How does a small protein grip a surface where short hydrophobic side chains and exposed backbone lie among charged and polar groups? It must cover the greasy parts without stranding polar atoms that give up their water. That is the problem posed by this largely helical site on a bacterial type I restriction endonuclease subunit S. The structures and binding effects described here are computed, so they are plausible estimates rather than measurements.

The target sequence, possibly a single domain of the protein: MRKLFADNLRKVRQAGGISQERLAELAGLRRTYIGSADRGERNISIDNIERIATALGLKPVDLVGRNKEC

The starting design, a 92-residue minibinder: SKSALEIAKEIFQLLREMMHAKIEGKSPEARRRYEEKKRRVEELGDELYRRLRREGNEEAARILRRLMRVAFKNAVDAFQFIDKLIELLKAQ

Predicted starting complex, target first:
Amino acid sequence: MRKLFADNLRKVRQAGGISQERLAELAGLRRTYIGSADRGERNISIDNIERIATALGLKPVDLVGRNKEC
Amino acid sequence: SKSALEIAKEIFQLLREMMHAKIEGKSPEARRRYEEKKRRVEELGDELYRRLRREGNEEAARILRRLMRVAFKNAVDAFQFIDKLIELLKAQ
Repeated sequence: MRKLFADNLRKVRQAGGISQERLAELAGLRRTYIGSADRGERNISIDNIERIATALGLKPVDLVGRNKEC
Repeated sequence: SKSALEIAKEIFQLLREMMHAKIEGKSPEARRRYEEKKRRVEELGDELYRRLRREGNEEAARILRRLMRVAFKNAVDAFQFIDKLIELLKAQ
């Protein structure tokens, strides 16, 4: 769960060209929180998953769901 | 004329712009930008699909079809599929 969320978050954030600093601003979280979440170094609360997803215009399931095989 | 790779890169950029429009919120202007770019993704996806099928590029066409199924439903999956498609086309 922690690694899956971090992988999904990092991929979508980088693909969208959204900095850690900008995401922190949008989500109302500290930059260091986003940085550790992005690296999979932190357990992320359900409330903060929702904050991050909303900040990116996504749903929580988009960040915690399994990647689909191509 | 645009290559298949250039079309795929344009789709990637449009997906990125659609994400930014959603981040801006639900203003009429942001919604119009989103819908305009969505229409363009649909047009380019159809064009690219027809070209890939005509060229016999079944692997790329399969990836593109999967991309188009999720393009407006799951941004994480959409970015993963378009990235895979671009890498495949670069290798060709």

In the binder's first helix, Phe12, Met19 and Ile23 cover target Val12, Ala15, Ile18, Leu26 and Leu56, while Arg16 and His20 hydrogen-bond to the target backbone. From the fourth helix, Val76, Phe79 and Gln80 meet the target helix running from Asn8 to Ala15. Binder Arg66 and Phe81 reach target Cys70. Each mutant is made from the best design so far, called the template, and compared with it.

What does M19F+V76A do, enlarging a side chain in the first helix and shrinking one in the fourth? It is predicted to weaken binding. Phe19 keeps methionine's contacts with target Val12, Ile18 and Leu56 and adds Gly16, but Ala76 retains only target Val12, losing Asn8. Other contacts shift in both directions, with binder Phe12 leaving target Ala15 and binder Asn74 gaining a hydrogen bond to target Asp62. Neither change can be blamed alone.

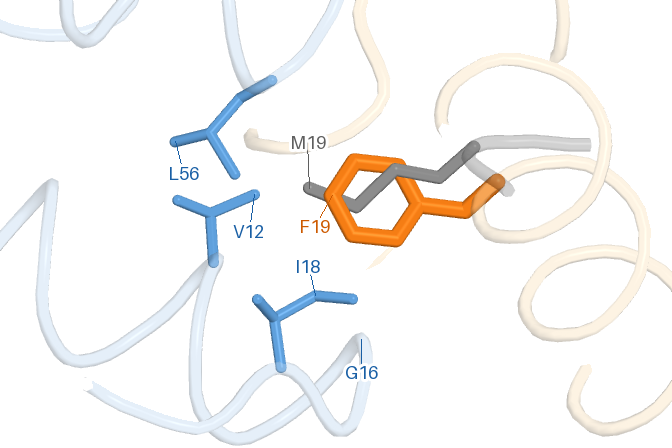
M19F beside target Val12, Gly16, Ile18 and Leu56, with the old side chain gray, the new one orange and target residues blue. Here and below, any dashes link polar atoms that lie close in one sampled model; the text counts only contacts that most of the models share.

How does Q80F fare in the fourth helix? This mutant ranks worse. Gln80 lies against target Lys11 and hydrogen-bonds to target Asn67, whereas phenylalanine finds no lasting partner. A ring cannot replace the amide's hydrogen bond and probably suits these polar surroundings poorly.

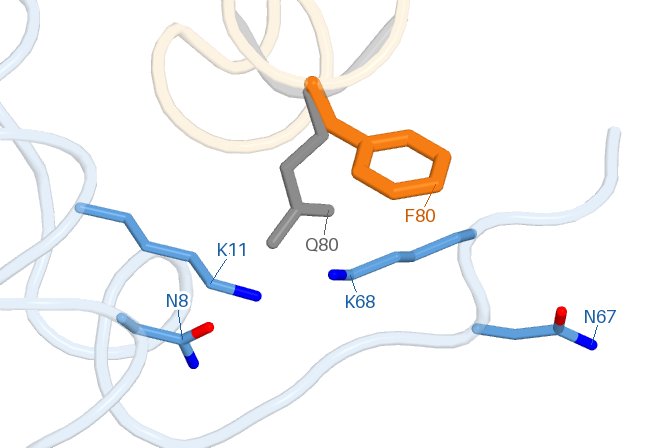
Q80F with target Asn8, Lys11, Asn67 and Lys68.

What happens when D77A removes a carboxylate from the same helix? Predicted affinity rises, and the mutant becomes the template. Asp77 only grazes target Asn67 and Lys68, and alanine merely brushes Asn67, so no new contact explains the gain. One possibility is that it avoids the cost of partly desolvating a charge that has no firm partner.

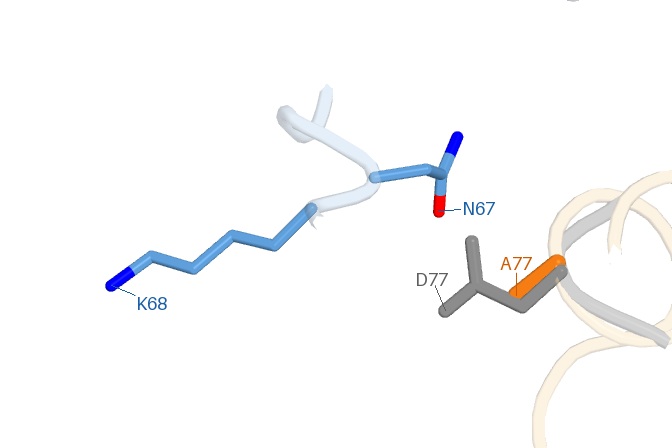
D77A next to target Asn67 and Lys68.

Does moving a side-chain branch in the first helix, with L15I, matter? The change is predicted to be harmless but brings no clear benefit, and it is not kept. Neither isomer holds a contact with the target. A backbone hydrogen bond appears between binder Lys73 and target Lys59 without noticeably moving the ranking.

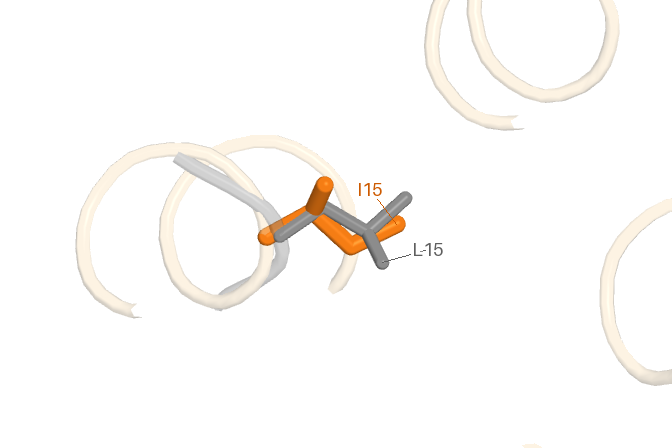
L15I, with no target residue near enough to draw.

What about a larger ring in the fourth helix, F81W? Predicted affinity stays about level, so the template retains Phe81. Phenylalanine rests against target Glu69, which tryptophan only skims, while binder Val76 gains contact with target Asn67. The extra ring surface apparently goes unused.

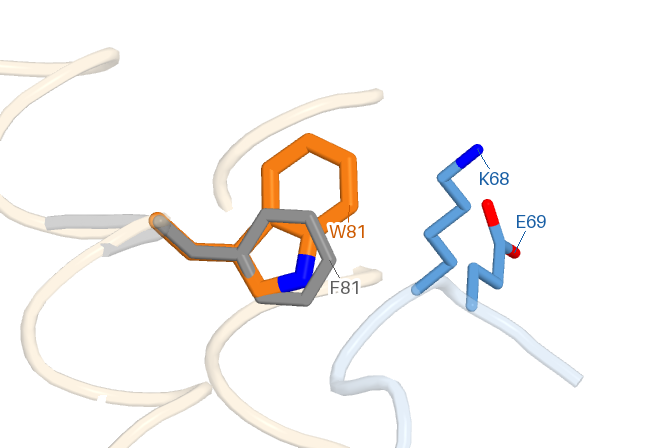
F81W near target Lys68 and Glu69.

How does M19F+F81L compare, adding one aromatic ring and removing another? It is expected to be a stronger binder, and both changes join D77A in the template. Phe19 keeps target Val12 and Leu56 and trades Ile18 for Gly16, which binder Phe79 now reaches too. Glycine has no side chain, so a ring can lie close to its backbone. Leu81 keeps target Glu69 and adds Cys70. M19F has now appeared in both a losing and a winning pair, which leaves its own contribution unsettled.

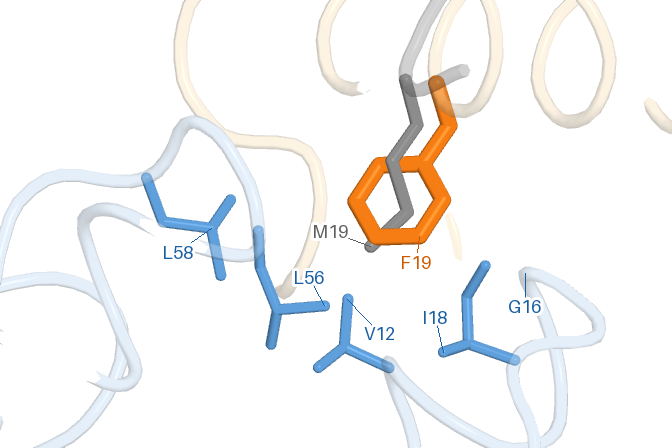
M19F among target Val12, Gly16, Ile18, Leu56 and Leu58.

What follows from reversing two charges in the third helix with R66D+R69E? Predicted affinity falls sharply. Binder Arg69 forms a salt bridge with target Glu69, while its replacement pairs with target Lys68. Position 66 goes from grazing target Glu69 to lying against target Cys70, which binder Leu81 loses. The new salt bridge does not appear to compensate, perhaps because two added acids sit uneasily near the target's glutamate.

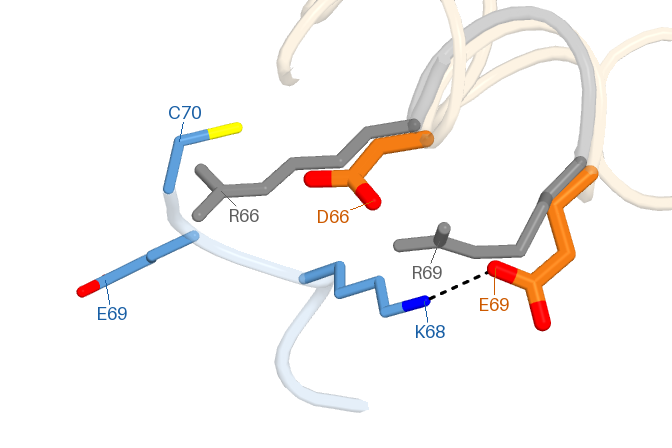
R66D+R69E with target Lys68, Glu69 and Cys70.

Suppose R16M+V76K takes a positive charge from the first helix and puts one on the fourth? The mutant ranks far worse and cannot be reliably placed on the target. In the template, Arg16 touches target Ala15 and hydrogen-bonds to its backbone, while Val76 nestles among target Asn8, Val12, Leu58 and Asp62. Methionine's side chain cannot donate that bond, and lysine would bring a long, charged group into a partly hydrophobic spot. Either could be responsible.

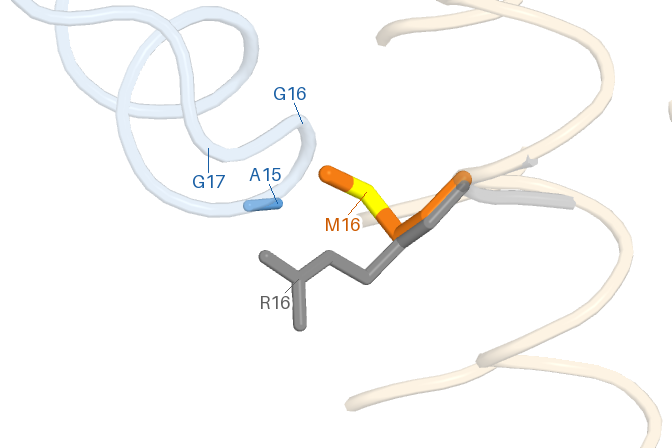
R16M laid onto the template's pose, beside target Ala15, Gly16 and Gly17.

What is the effect of G45A+Q80N, in the second and fourth helices? The pair is predicted to weaken binding greatly. Gln80 here hydrogen-bonds to target Asn8 and contacts target Lys11 and Cys70, but asparagine makes only glancing contact with Lys11 and Asn67. An amide one carbon shorter plausibly lacks the reach. Position 45 has no stable target contact in either form, though an effect through the binder's fold cannot be excluded.

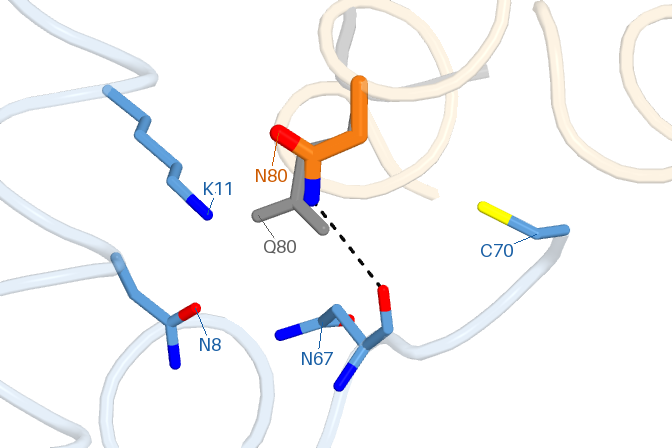
Q80N with target Asn8, Lys11, Asn67 and Cys70.

How does the fourth helix respond to A77Y? The change is predicted to be harmful. Tyrosine meets target Asn67 just as alanine does in this template and finds no additional partner, while binder Gln80 loses target Lys11. The bulky ring may disturb the fit of its neighbours.

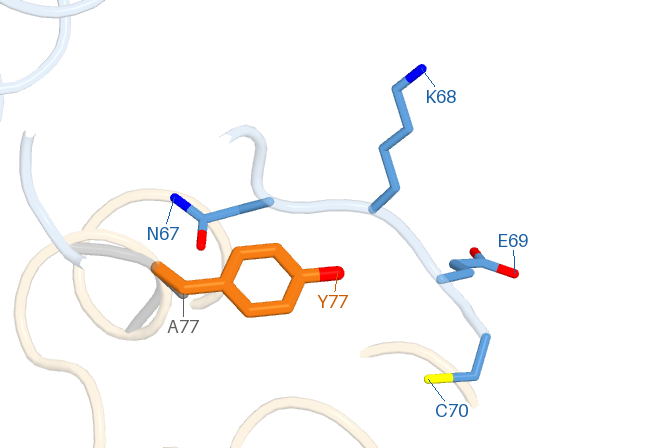
A77Y alongside target Asn67, Lys68, Glu69 and Cys70.

What does N74D+V76D do, placing acids in the fourth helix and the loop before it? This is expected to be a much weaker binder, and no dependable bound arrangement emerges. The template's Asn74 lies against target Asp62 and hydrogen-bonds to target Asn67, and its Val76 also touches Asp62. Both new carboxylates would therefore face a like charge, and one would replace hydrophobic contact with target Val12 and Leu58. Repulsion and desolvation are likely costs.

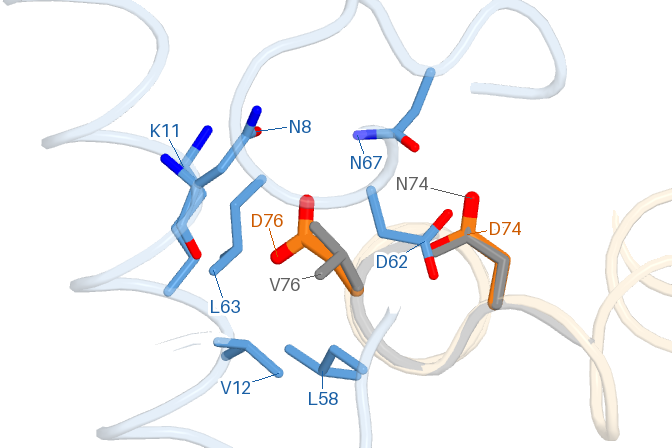
N74D+V76D laid onto the template's pose, with target Asn8, Lys11, Val12, Leu58, Asp62, Leu63 and Asn67.

Where does F12V, in the first helix, leave the design? It ranks worse. The binder's Phe12 reaches target Ala15, whereas valine in its place makes no persistent contact. Both are hydrophobic, so the difference probably lies in length and surface area.

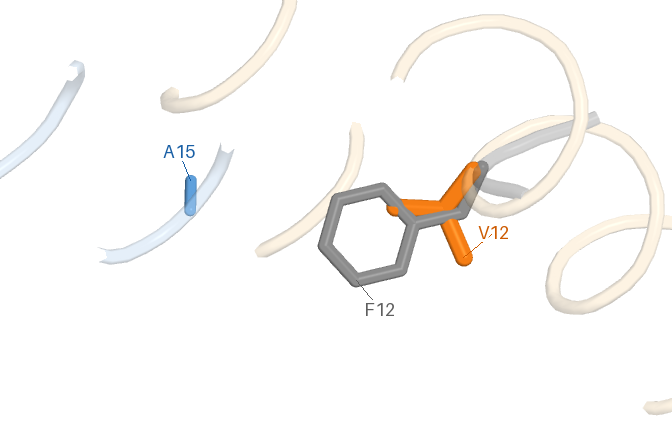
F12V beside target Ala15.

What comes of two adjacent leucines in that helix, F19L+H20L? Predicted affinity drops steeply. Leu19 keeps target Val12 but gives up Gly16 and Leu56. Leu20 still touches target Ile18 but cannot make histidine's hydrogen bond to the Gly16 backbone. Binder Phe79 loses that glycine as well. Uncovering it may be the shared cause, although the two changes are not separated.

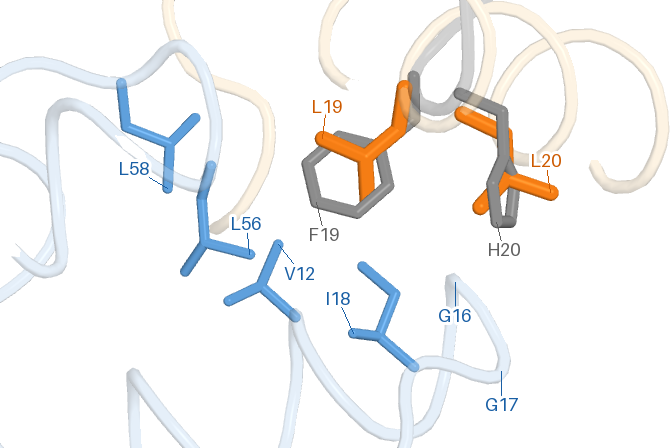
F19L+H20L with target Val12, Gly16, Gly17, Ile18, Leu56 and Leu58.

What comes of A21L+D83I, adding hydrophobic bulk to the first and fourth helices? The pair is predicted to strengthen binding, and both changes enter the template. Neither original residue has a regular target contact. Leu21 has none either, and Ile83 just brushes target Ala15, so the contacts explain little. Removing a charge beside the hydrophobic patch or steadying the binder's helices could contribute, but neither change is tested alone.

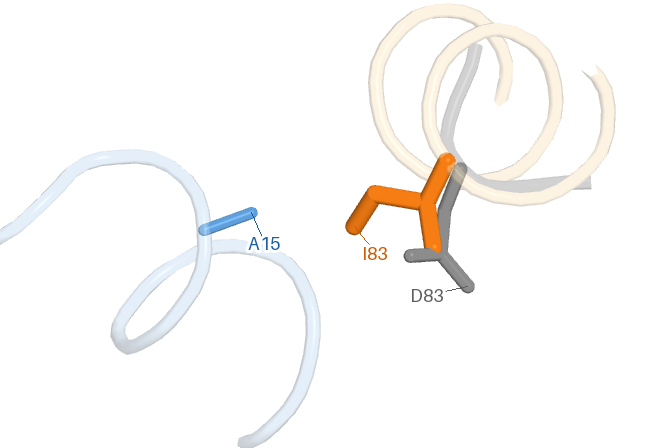
D83I near target Ala15.

How does a neutral polar side chain, V76Q, perform in the fourth helix? The mutant is expected to be a weaker binder. Glutamine keeps valine's contacts with target Asn8 and Val12 and even hydrogen-bonds to Asn8, but it loses target Asp62. A new hydrogen bond need not repay the water it displaces, and compact, nonpolar valine seems the better fit.

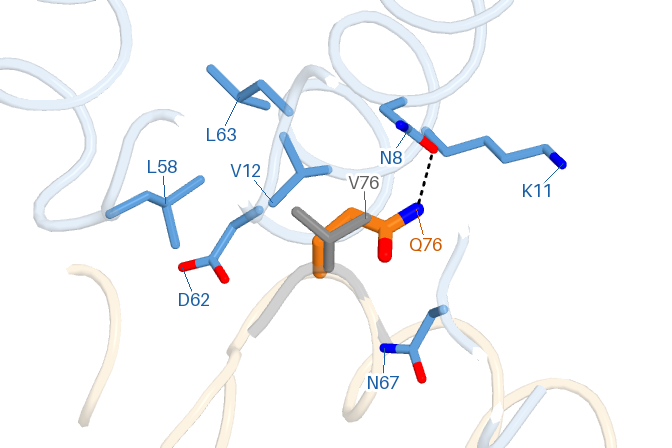
V76Q among target Asn8, Lys11, Val12, Leu58, Asp62, Leu63 and Asn67.

What happens with H20Q+Q80N, which keeps both positions polar? It ranks worse. Gln20 preserves the hydrogen bond to the backbone of target Gly16 but loses histidine's contact with Ile18. Asn80 keeps target Cys70 and loses Lys11. Nearby, binder Asn74 stops resting against target Asp62, while binder Val76 gains target Asn67. The result suggests that these polar residues also matter for the surface they cover, though their shares are unknown.

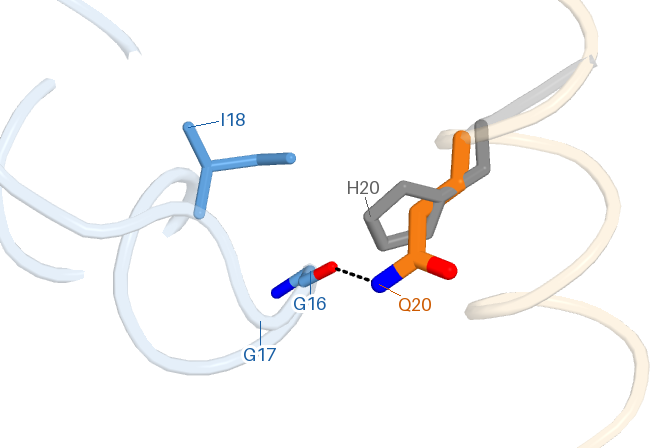
H20Q beside target Gly16, Gly17 and Ile18.

The best design overall carries M19F+A21L+D77A+F81L+D83I. It ranks far better than the starting design, and its interface is predicted with confidence.

Its sequence: SKSALEIAKEIFQLLREMFHLKIEGKSPEARRRYEEKKRRVEELGDELYRRLRREGNEEAARILRRLMRVAFKNAVAAFQLIIKLIELLKAQ

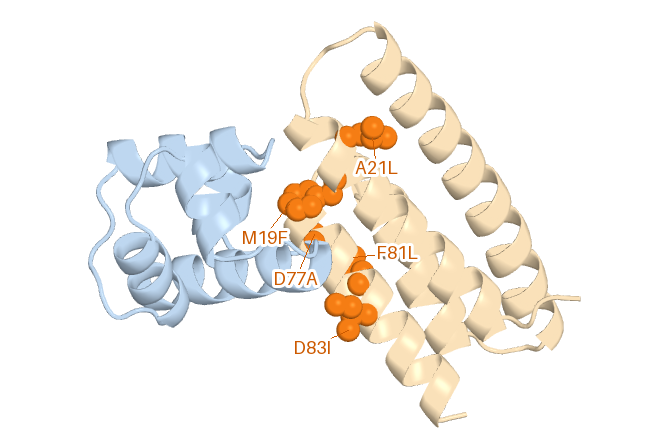
The whole final complex, with the target pale blue, the binder pale orange and side chains that differ from the start as orange spheres.

The predictions favor a binder that covers target Val12, Ala15, Gly16, Ile18 and Leu56 with hydrophobic side chains while hydrogen-bonding to the adjacent backbone. Binder Phe12, Phe19, Ile23 and Phe79 provide the cover, although Ile23 and Phe79 are never varied. Arg16 and His20 supply the hydrogen bonds, and the histidine also lies against target Ile18.

Along the binder's fourth helix, the favored side chains are a compact hydrophobic valine at 76, a small uncharged alanine at 77 and a long polar glutamine at 80. Phe19 with Leu81, and Leu21 with Ile83, are supported only as pairs. At the polar edge, the best design keeps neutral Asn74 beside target Asp62 and Asn67, and positive Arg69 opposite target Glu69.

The predictions argue against shortening binder position 12, putting glutamine at 76, or placing aromatic rings at 77 or 80. On the less direct evidence of paired changes, they also disfavor a charge at 76, acids facing target Asp62 or Glu69, a shorter amide at 80, and side chains at 16 or 20 that cannot hydrogen-bond to the target backbone.